# Replacements in a minibinder against a Brachybacterium sacelli PH domain-containing protein

The target is a PH domain-containing protein from Brachybacterium sacelli, or possibly one domain of it.

Target sequence: MPSTADPQHSLFTAIDRLYDRPQPHGPYKTILTKYLAPDEIVHLAFRGNGWTFMDPMLIITDRRILRLRDLGFGKWSKRGEVAARDVLGASVNRRFLFGTVEIHLRNGQALRVQYTTDTEADTFVDGLNRLIGR

Starting 73-residue minibinder: SPHKDLDEFKDTPELKELKAAMRKLLFALNEENPAVLNDEGEVDWDAMTEAQQDKVKKAHEEFLAKARAAKAQ

This is the structural model for those sequences.
């Protein structure tokens, strides 16, 4: 396999895995060019469910978790950031239709993202917890 | 779980229709009660009145009935 140190490769690989099929790269290219450092490696991505209009996106890298919002037309807004060292773990908080993936932080707070399907939420939480050794 | 019901319809036109209908309902509920949506556009279920929660449950039930009827054809 080619090296996984390639930041462009790592982002698009994580996006393809998120959707479990190859994706066009164009809609995600500004994440790479605007928000990631040139040498930053993406491990996981998660597309939440905005329900109202705009879906959140979580990007988990070798140094942080970025919370982005899809603005459409290949544009992304940065809504937040958490250093990787501050992440303790993740879980699914199930509710009627509006459950969340919760990422638990050292300061006792959680980063929360609503999800669509239990399968997508469980898959992401399992992947994140495995990544951080939980 | 209602999220588990949606597993069956992942990547389908029916799920897209549910999301569009639910979005319209949620905006109407938020006009009545601004606590329904936070400033990230996320739904606070616990902030809804029982009547508002019932409207959401009814919309979900109607989606399932319609989606399952379409599969039976």
């Amino acid at each position: 396999m080619p090296s996984t140190a390639d930041p462009q490769h790592s982002l698009f690989t994580a996006i393809d895995r998120l959707y479990d099929r190859p994706q066009p790269h164009g809609p995600y290219k500004t994440i790479l060019t605007k928000y990631l450092a040139p040498d930053e490696i993406v491990h996981l991505a998660f597309r939440g469910n905005g329900w109202t209009f705009m879906d959140p996106m979580l990007i988990i890298t070798d140094r942080r978790i970025l919370r982005l919002r899809d603005l459409g037309f290949g544009k992304w807004s940065k809504r937040g950031e958490v250093a990787a060292r501050d992440v303790l773990g993740a879980s699914v908080n199930r509710r009627f239709l509006f459950g969340t993936v919760e990422i638990h932080l050292r300061n006792g707070q959680a980063l929360r993202v609503q999800y669509t399907t239990d399968t997508e939420a469980d898959t992401f939480v399992d992947g994140l917890n495995r990544l951080i050794g939980r | 779980s209602p999220h588990k019901d949606l597993d069956e319809f992942k990547d389908t036109p029916e799920l897209k229709e549910l999301k569009a209908a639910m979005r319209k309902l949620l905006f109407a509920l938020n006009e009545e009660n601004p606590a329904v949506l936070n400033d990230e556009g996320e739904v606070d279920w616990d902030a809804m009145t029982e009547a508002q929660q019932d409207k959401v449950k009814k919309a979900h039930e109607e989606f399932l009935a319609k989606a399952r009827a379409a599969k039976a054809q």

The target's site includes loops bearing Trp51 to Phe53 and Phe96 to Phe98, strands bearing Arg67, Arg69 and Arg79, and the stretch from Gln114 to Glu120.

All structures here are modeled, so every effect on binding is a prediction rather than a measurement. Each step makes replacements in the parent, the best binder so far.

## Step 1: p.Leu26Met/p.His60Asn

Problem: Does this pair tend to improve or spoil predicted binding?

Solution: It tends to spoil it badly, and the parent stays. In helix 2, Leu26 rests against target Trp51, Thr52 and Phe98, whereas Met26 only grazes Trp51. In helix 3, Asn60 keeps histidine's contacts with target Phe96 and Leu97, but binder His3 loses backbone hydrogen bonds. Poorer nonpolar packing is a plausible cause, though neither replacement is isolated.

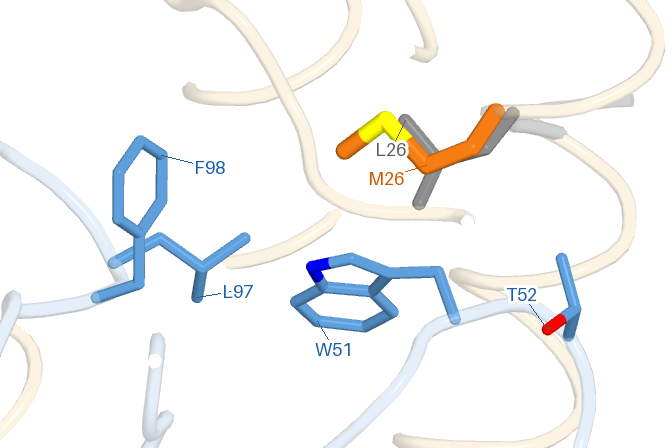
The p.Leu26Met replacement beside target Trp51, Thr52, Leu97 and Phe98, with the old side chain gray, the new orange and target residues blue. Throughout, dashed lines are the polar contacts of just the one model drawn; a bond that most other predictions lack is treated as absent in the text.

## Step 2: p.Pro2Leu/p.Glu40Asp

Problem: Does this pair reduce predicted affinity?

Solution: Yes, affinity seems to decrease, so both are dropped. Pro2, in helix 1, touches target Phe96 and Leu97; leucine keeps only Phe96. The shorter Asp40 retains its loop's salt bridges to target Arg69 and Arg79. Either replacement could be responsible.

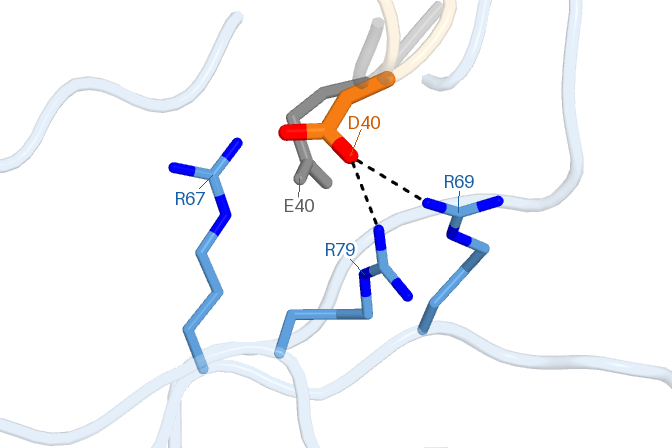
The p.Glu40Asp replacement with target Arg67, Arg69 and Arg79.

## Step 3: p.Pro2Ile

Problem: Does p.Pro2Ile weaken or strengthen modeled binding?

Solution: It weakens it, and proline stays. Isoleucine still touches target Phe96 and Leu97, so the contacts do not explain the decline. Proline's rigid ring may help set the start of helix 1, which would also fit step 2.

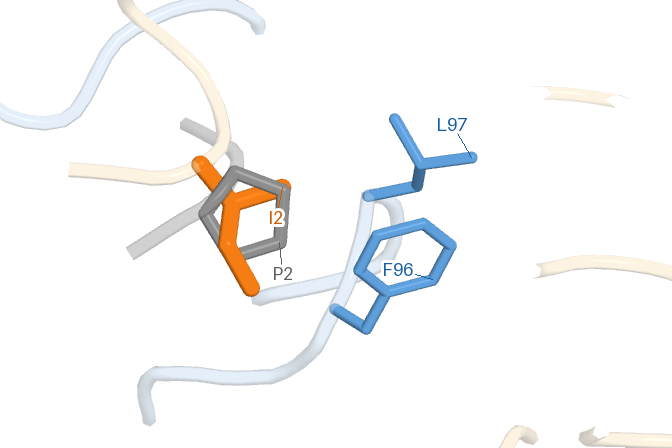
The p.Pro2Ile replacement beside target Phe96 and Leu97.

## Step 4: p.Lys57Ser/p.His60Tyr

Problem: Is this pair expected to improve or spoil binding?

Solution: It seems to do neither, so the parent stands. Ser57, like lysine, touches target Phe96, and Tyr60 occupies histidine's place against Phe96 and Leu97. These helix 3 replacements may each be neutral, or may offset one another.

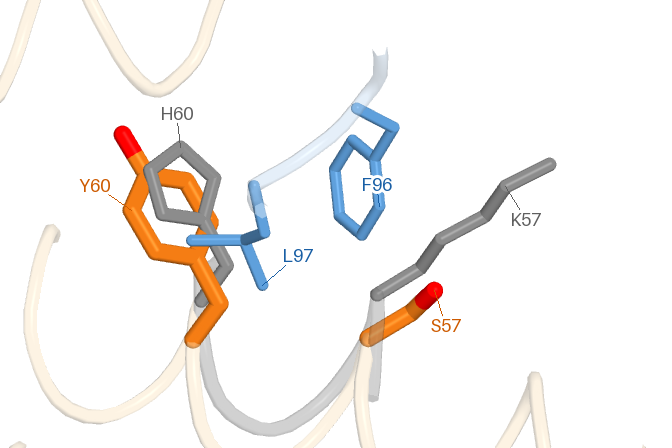
The p.Lys57Ser/p.His60Tyr replacements beside target Phe96 and Leu97.

## Step 5: p.Arg23Ile/p.Lys57Trp

Problem: Does this pair lower computed affinity?

Solution: Yes, it appears to fall, and neither is kept. Arg23 stretches from helix 2 across target Trp51, Thr52 and Phe53; the shorter isoleucine reaches only Trp51. Trp57 meets target Leu97 instead of Phe96, and binder Leu26 loses target Phe98. Lost reach or added bulk could be the cause.

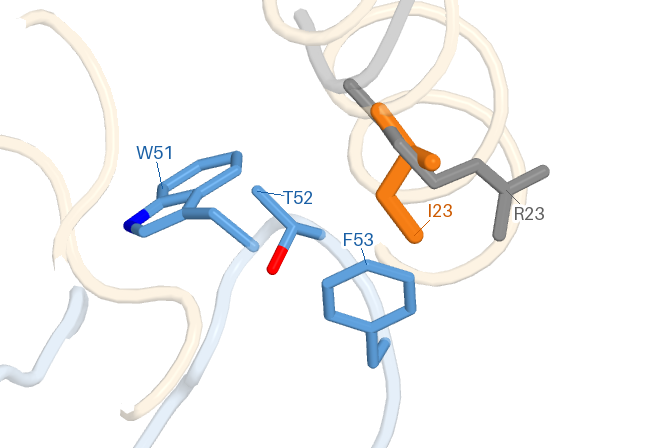
The p.Arg23Ile replacement with target Trp51, Thr52 and Phe53.

## Step 6: p.Ser1Asp/p.Asp7Glu

Problem: Is binding predicted to weaken or strengthen with this pair?

Solution: It strengthens, and this design becomes the parent. In helix 1, Glu7 keeps aspartate's hydrogen bonds to target Thr119, trades one to Thr117 for packing, and reaches the Asp118 backbone. Binder Lys19 gains a salt bridge to target Asp55. Asp1 swaps serine's hydrogen bond to target Asp118 for a seemingly unfavorable meeting of like charges. Glutamate's reach may outweigh that, but this step cannot separate the two.

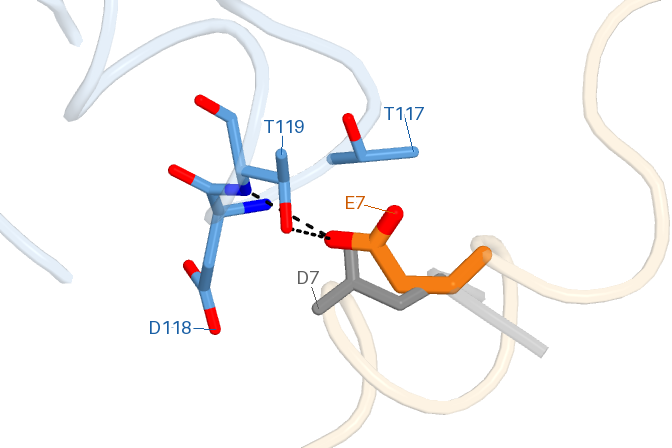
The p.Asp7Glu replacement with target Thr117, Asp118 and Thr119.

## Step 7: p.Glu7Asp/p.His60Phe

Problem: In the model, does this pair help or harm binding?

Solution: Apparently neither, and the parent is retained. Asp7 regains its hydrogen bond to target Thr117 but loses the Asp118 backbone, and binder Lys19's bridge to target Asp55 disappears. Phe60 meets target Phe96 and Leu97, as histidine does. Opposing effects could be hidden here.

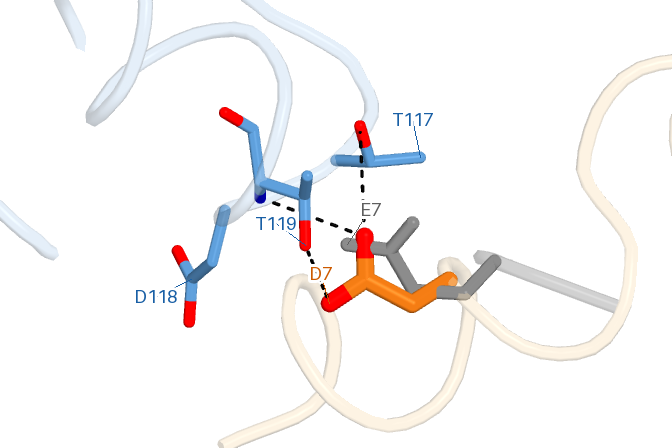
The p.Glu7Asp replacement with target Thr117, Asp118 and Thr119.

## Step 8: p.His60Phe

Problem: Does p.His60Phe alone reduce predicted affinity?

Solution: No, affinity seems to increase, making this the new parent. The target partners remain Phe96 and Leu97, and a nonpolar ring probably suits them better than polar histidine. This design differs from step 7 only at position 7, suggesting that aspartate there cancels the gain.

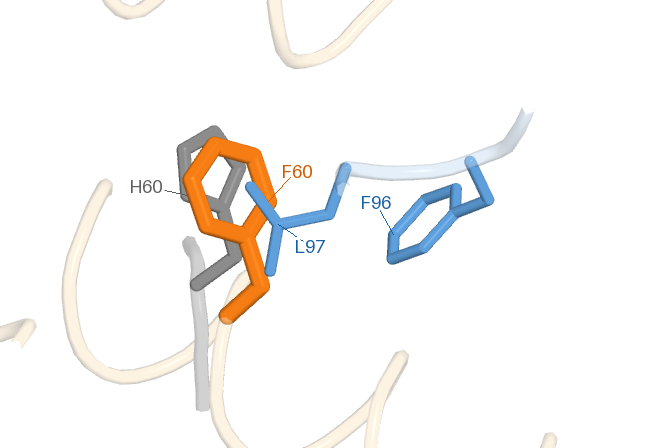
The p.His60Phe replacement beside target Phe96 and Leu97.

## Step 9: p.Asp39Glu

Problem: Does p.Asp39Glu weaken or strengthen computed binding?

Solution: Neither; it holds steady, and aspartate stays. This loop residue only brushes target Phe53 and Arg69, and glutamate only Phe53, so little seems to depend on its length.

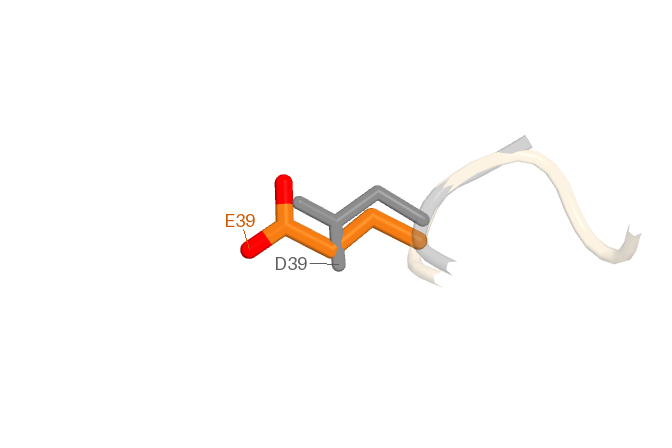
The p.Asp39Glu replacement, with no target residue near enough to draw.

## Step 10: p.Leu18Lys

Problem: Does p.Leu18Lys tend to improve or spoil predicted binding?

Solution: It spoils it severely and is discarded. Leu18, in helix 2, lies against target Trp51. Lysine makes no lasting target contact, and binder Leu26 also loses Trp51. The charge probably disrupts the nonpolar surface that holds the tryptophan.

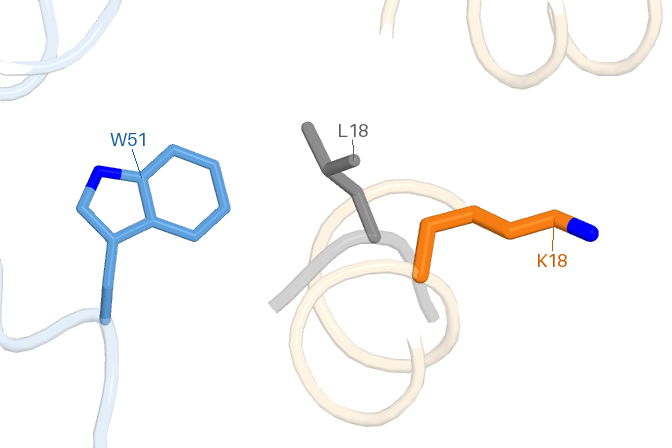
The p.Leu18Lys replacement with target Trp51.

## Step 11: p.Val43Phe

Problem: Is p.Val43Phe expected to reduce affinity?

Solution: Yes, affinity seems to drop, so valine stays. Both loop residues touch target Phe98 and make a backbone hydrogen bond to Gln114. Phenylalanine adds target Trp51 and Thr52, but binder Leu26 and Leu37 lose Thr52, and the Lys19 salt bridge goes. The ring appears to gain contacts by crowding out its neighbors.

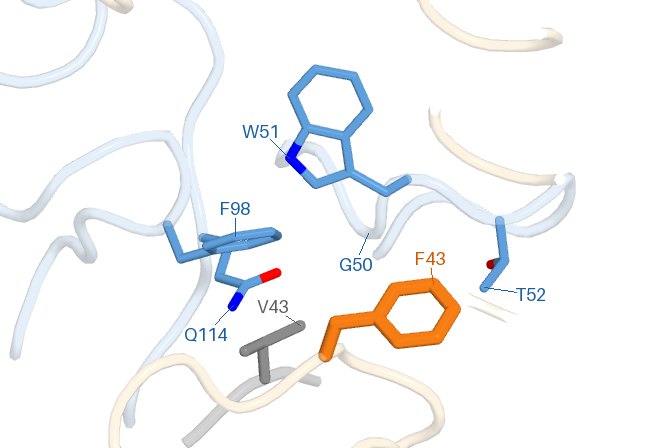
The p.Val43Phe replacement among target Gly50, Trp51, Thr52, Phe98 and Gln114.

## Step 12: p.Asp46Glu/p.Phe60Leu

Problem: Does this pair weaken or strengthen modeled binding?

Solution: It weakens it, and the parent remains. Glu46 preserves its loop's salt bridge to target Arg95, and Leu60 still touches target Phe96 and Leu97. However, binder Trp45 loses target Arg95, and binder Val56 loses Phe96. Leucine may fill the space less well than a ring, although Glu46 could also contribute.

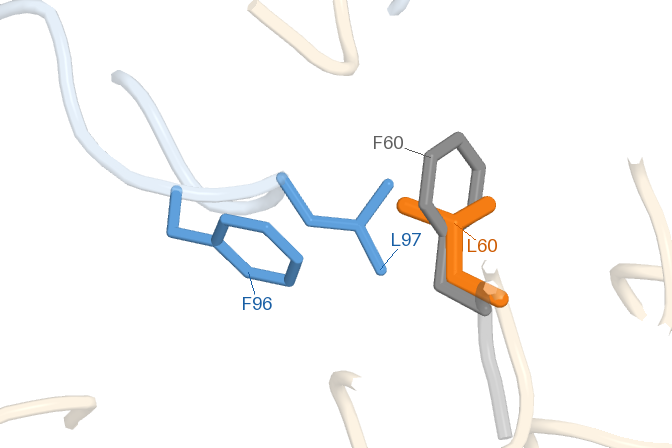
The p.Phe60Leu replacement beside target Phe96 and Leu97.

## Step 13: p.Leu26Gln

Problem: Is p.Leu26Gln predicted to improve or spoil binding?

Solution: It spoils it greatly, so leucine is kept. Polar glutamine merely skims target Trp51 and Thr52 and loses Phe98. Since nonpolar methionine also loses contacts in step 1, leucine's branched shape probably matters alongside its hydrophobicity.

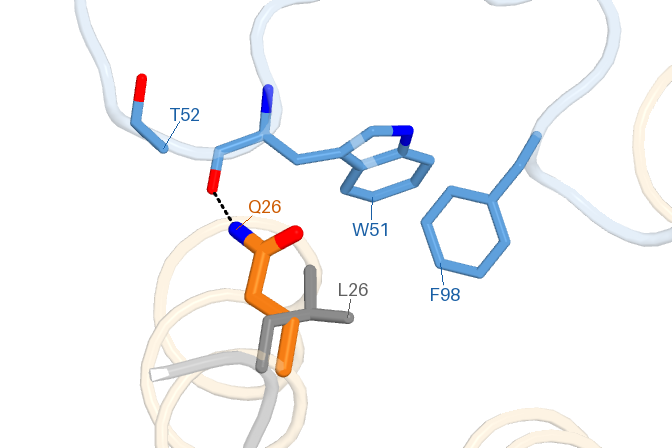
The p.Leu26Gln replacement with target Trp51, Thr52 and Phe98.

## Step 14: p.Ala51Glu

Problem: Does p.Ala51Glu reduce computed affinity?

Solution: No, affinity seems steady, and the parent is unchanged. Neither residue at this helix 3 position keeps contact with the target, which probably explains why the charge is tolerated.

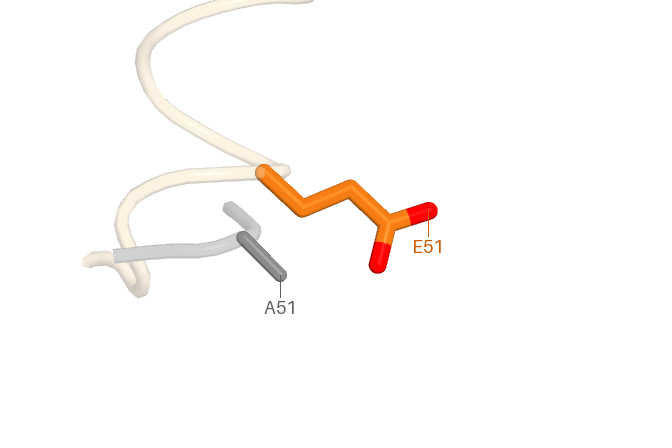
The p.Ala51Glu replacement, with no target residue close enough to show.

## Step 15: p.Leu15Phe

Problem: Does p.Leu15Phe weaken or strengthen predicted binding?

Solution: Neither, and it is not carried forward. In the parent, Leu15 of helix 2 hardly reaches target Thr116, while phenylalanine settles against it. Extra contact with this small polar residue apparently adds little.

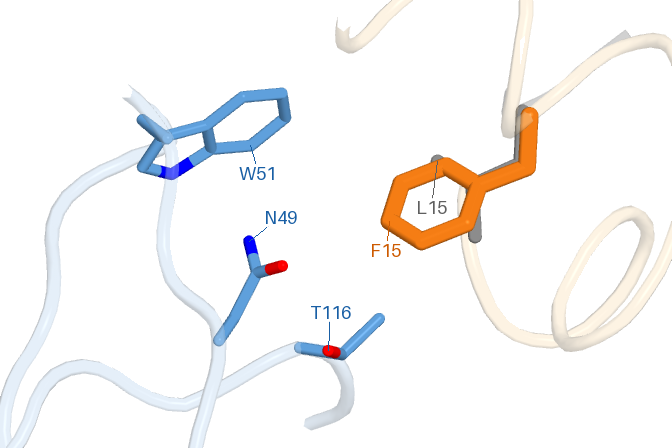
The p.Leu15Phe replacement with target Asn49, Trp51 and Thr116.

## Step 16: p.Leu15Phe/p.Ala35Gly

Problem: Does this pair tend to improve or spoil modeled binding?

Solution: It spoils it sharply, and the parent stays. The binder cannot be placed reliably, so its new contacts are unknown. Phe15 alone is neutral, which points to Gly35 or the combination. Ala35 has no stable target contact, but flexible glycine may loosen its loop, which carries several interface residues.

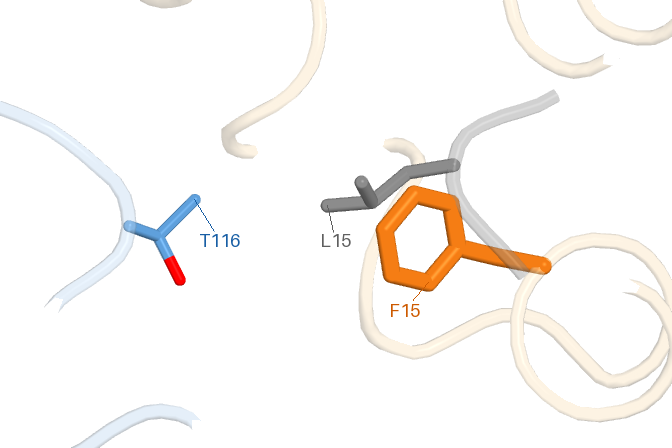
The p.Leu15Phe replacement with target Thr116.

## The best design

The best design comes from step 8 and carries p.Ser1Asp/p.Asp7Glu/p.His60Phe. Its interface is modeled with confidence, and its predicted binding is far better than the starting design's.

Final sequence: DPHKDLEEFKDTPELKELKAAMRKLLFALNEENPAVLNDEGEVDWDAMTEAQQDKVKKAFEEFLAKARAAKAQ

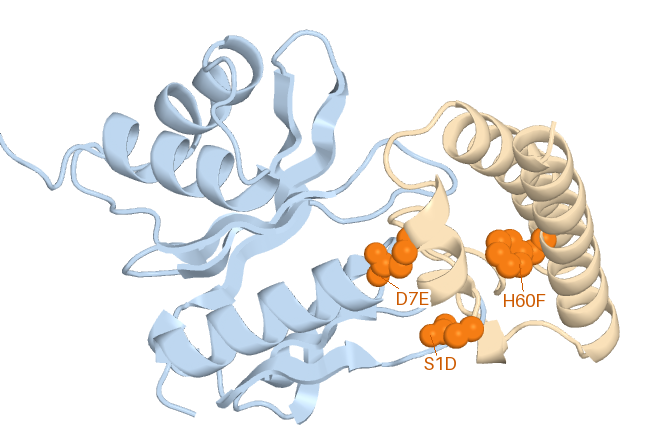
The final complex, with the target pale blue, the binder pale orange and side chains differing from the start as orange spheres.

## What this target wants

The predictions favor well-fitted nonpolar side chains against the target's two aromatic loops. Binder Leu18 and Leu26 hold target Trp51, compact Val43 meets Phe98, and Pro2 and Phe60 cover Phe96 and Leu97. Binder Met22, Trp45 and Val56 join this packing but are untested.

Around it, the predictions favor glutamate at binder position 7, hydrogen-bonding to target Thr119. Binder His3 bonds to the target backbone, and acidic residues at 40, 42 and 46 pair with target arginines, though their individual value is not established, nor is that of Asp1.

The models argue against charged or polar side chains at binder positions 18 and 26, a bulky ring at 43, replacing Pro2, and probably glycine at 35. The replacements tried singly at 15, 39 and 51 are tolerated but bring no predicted gain.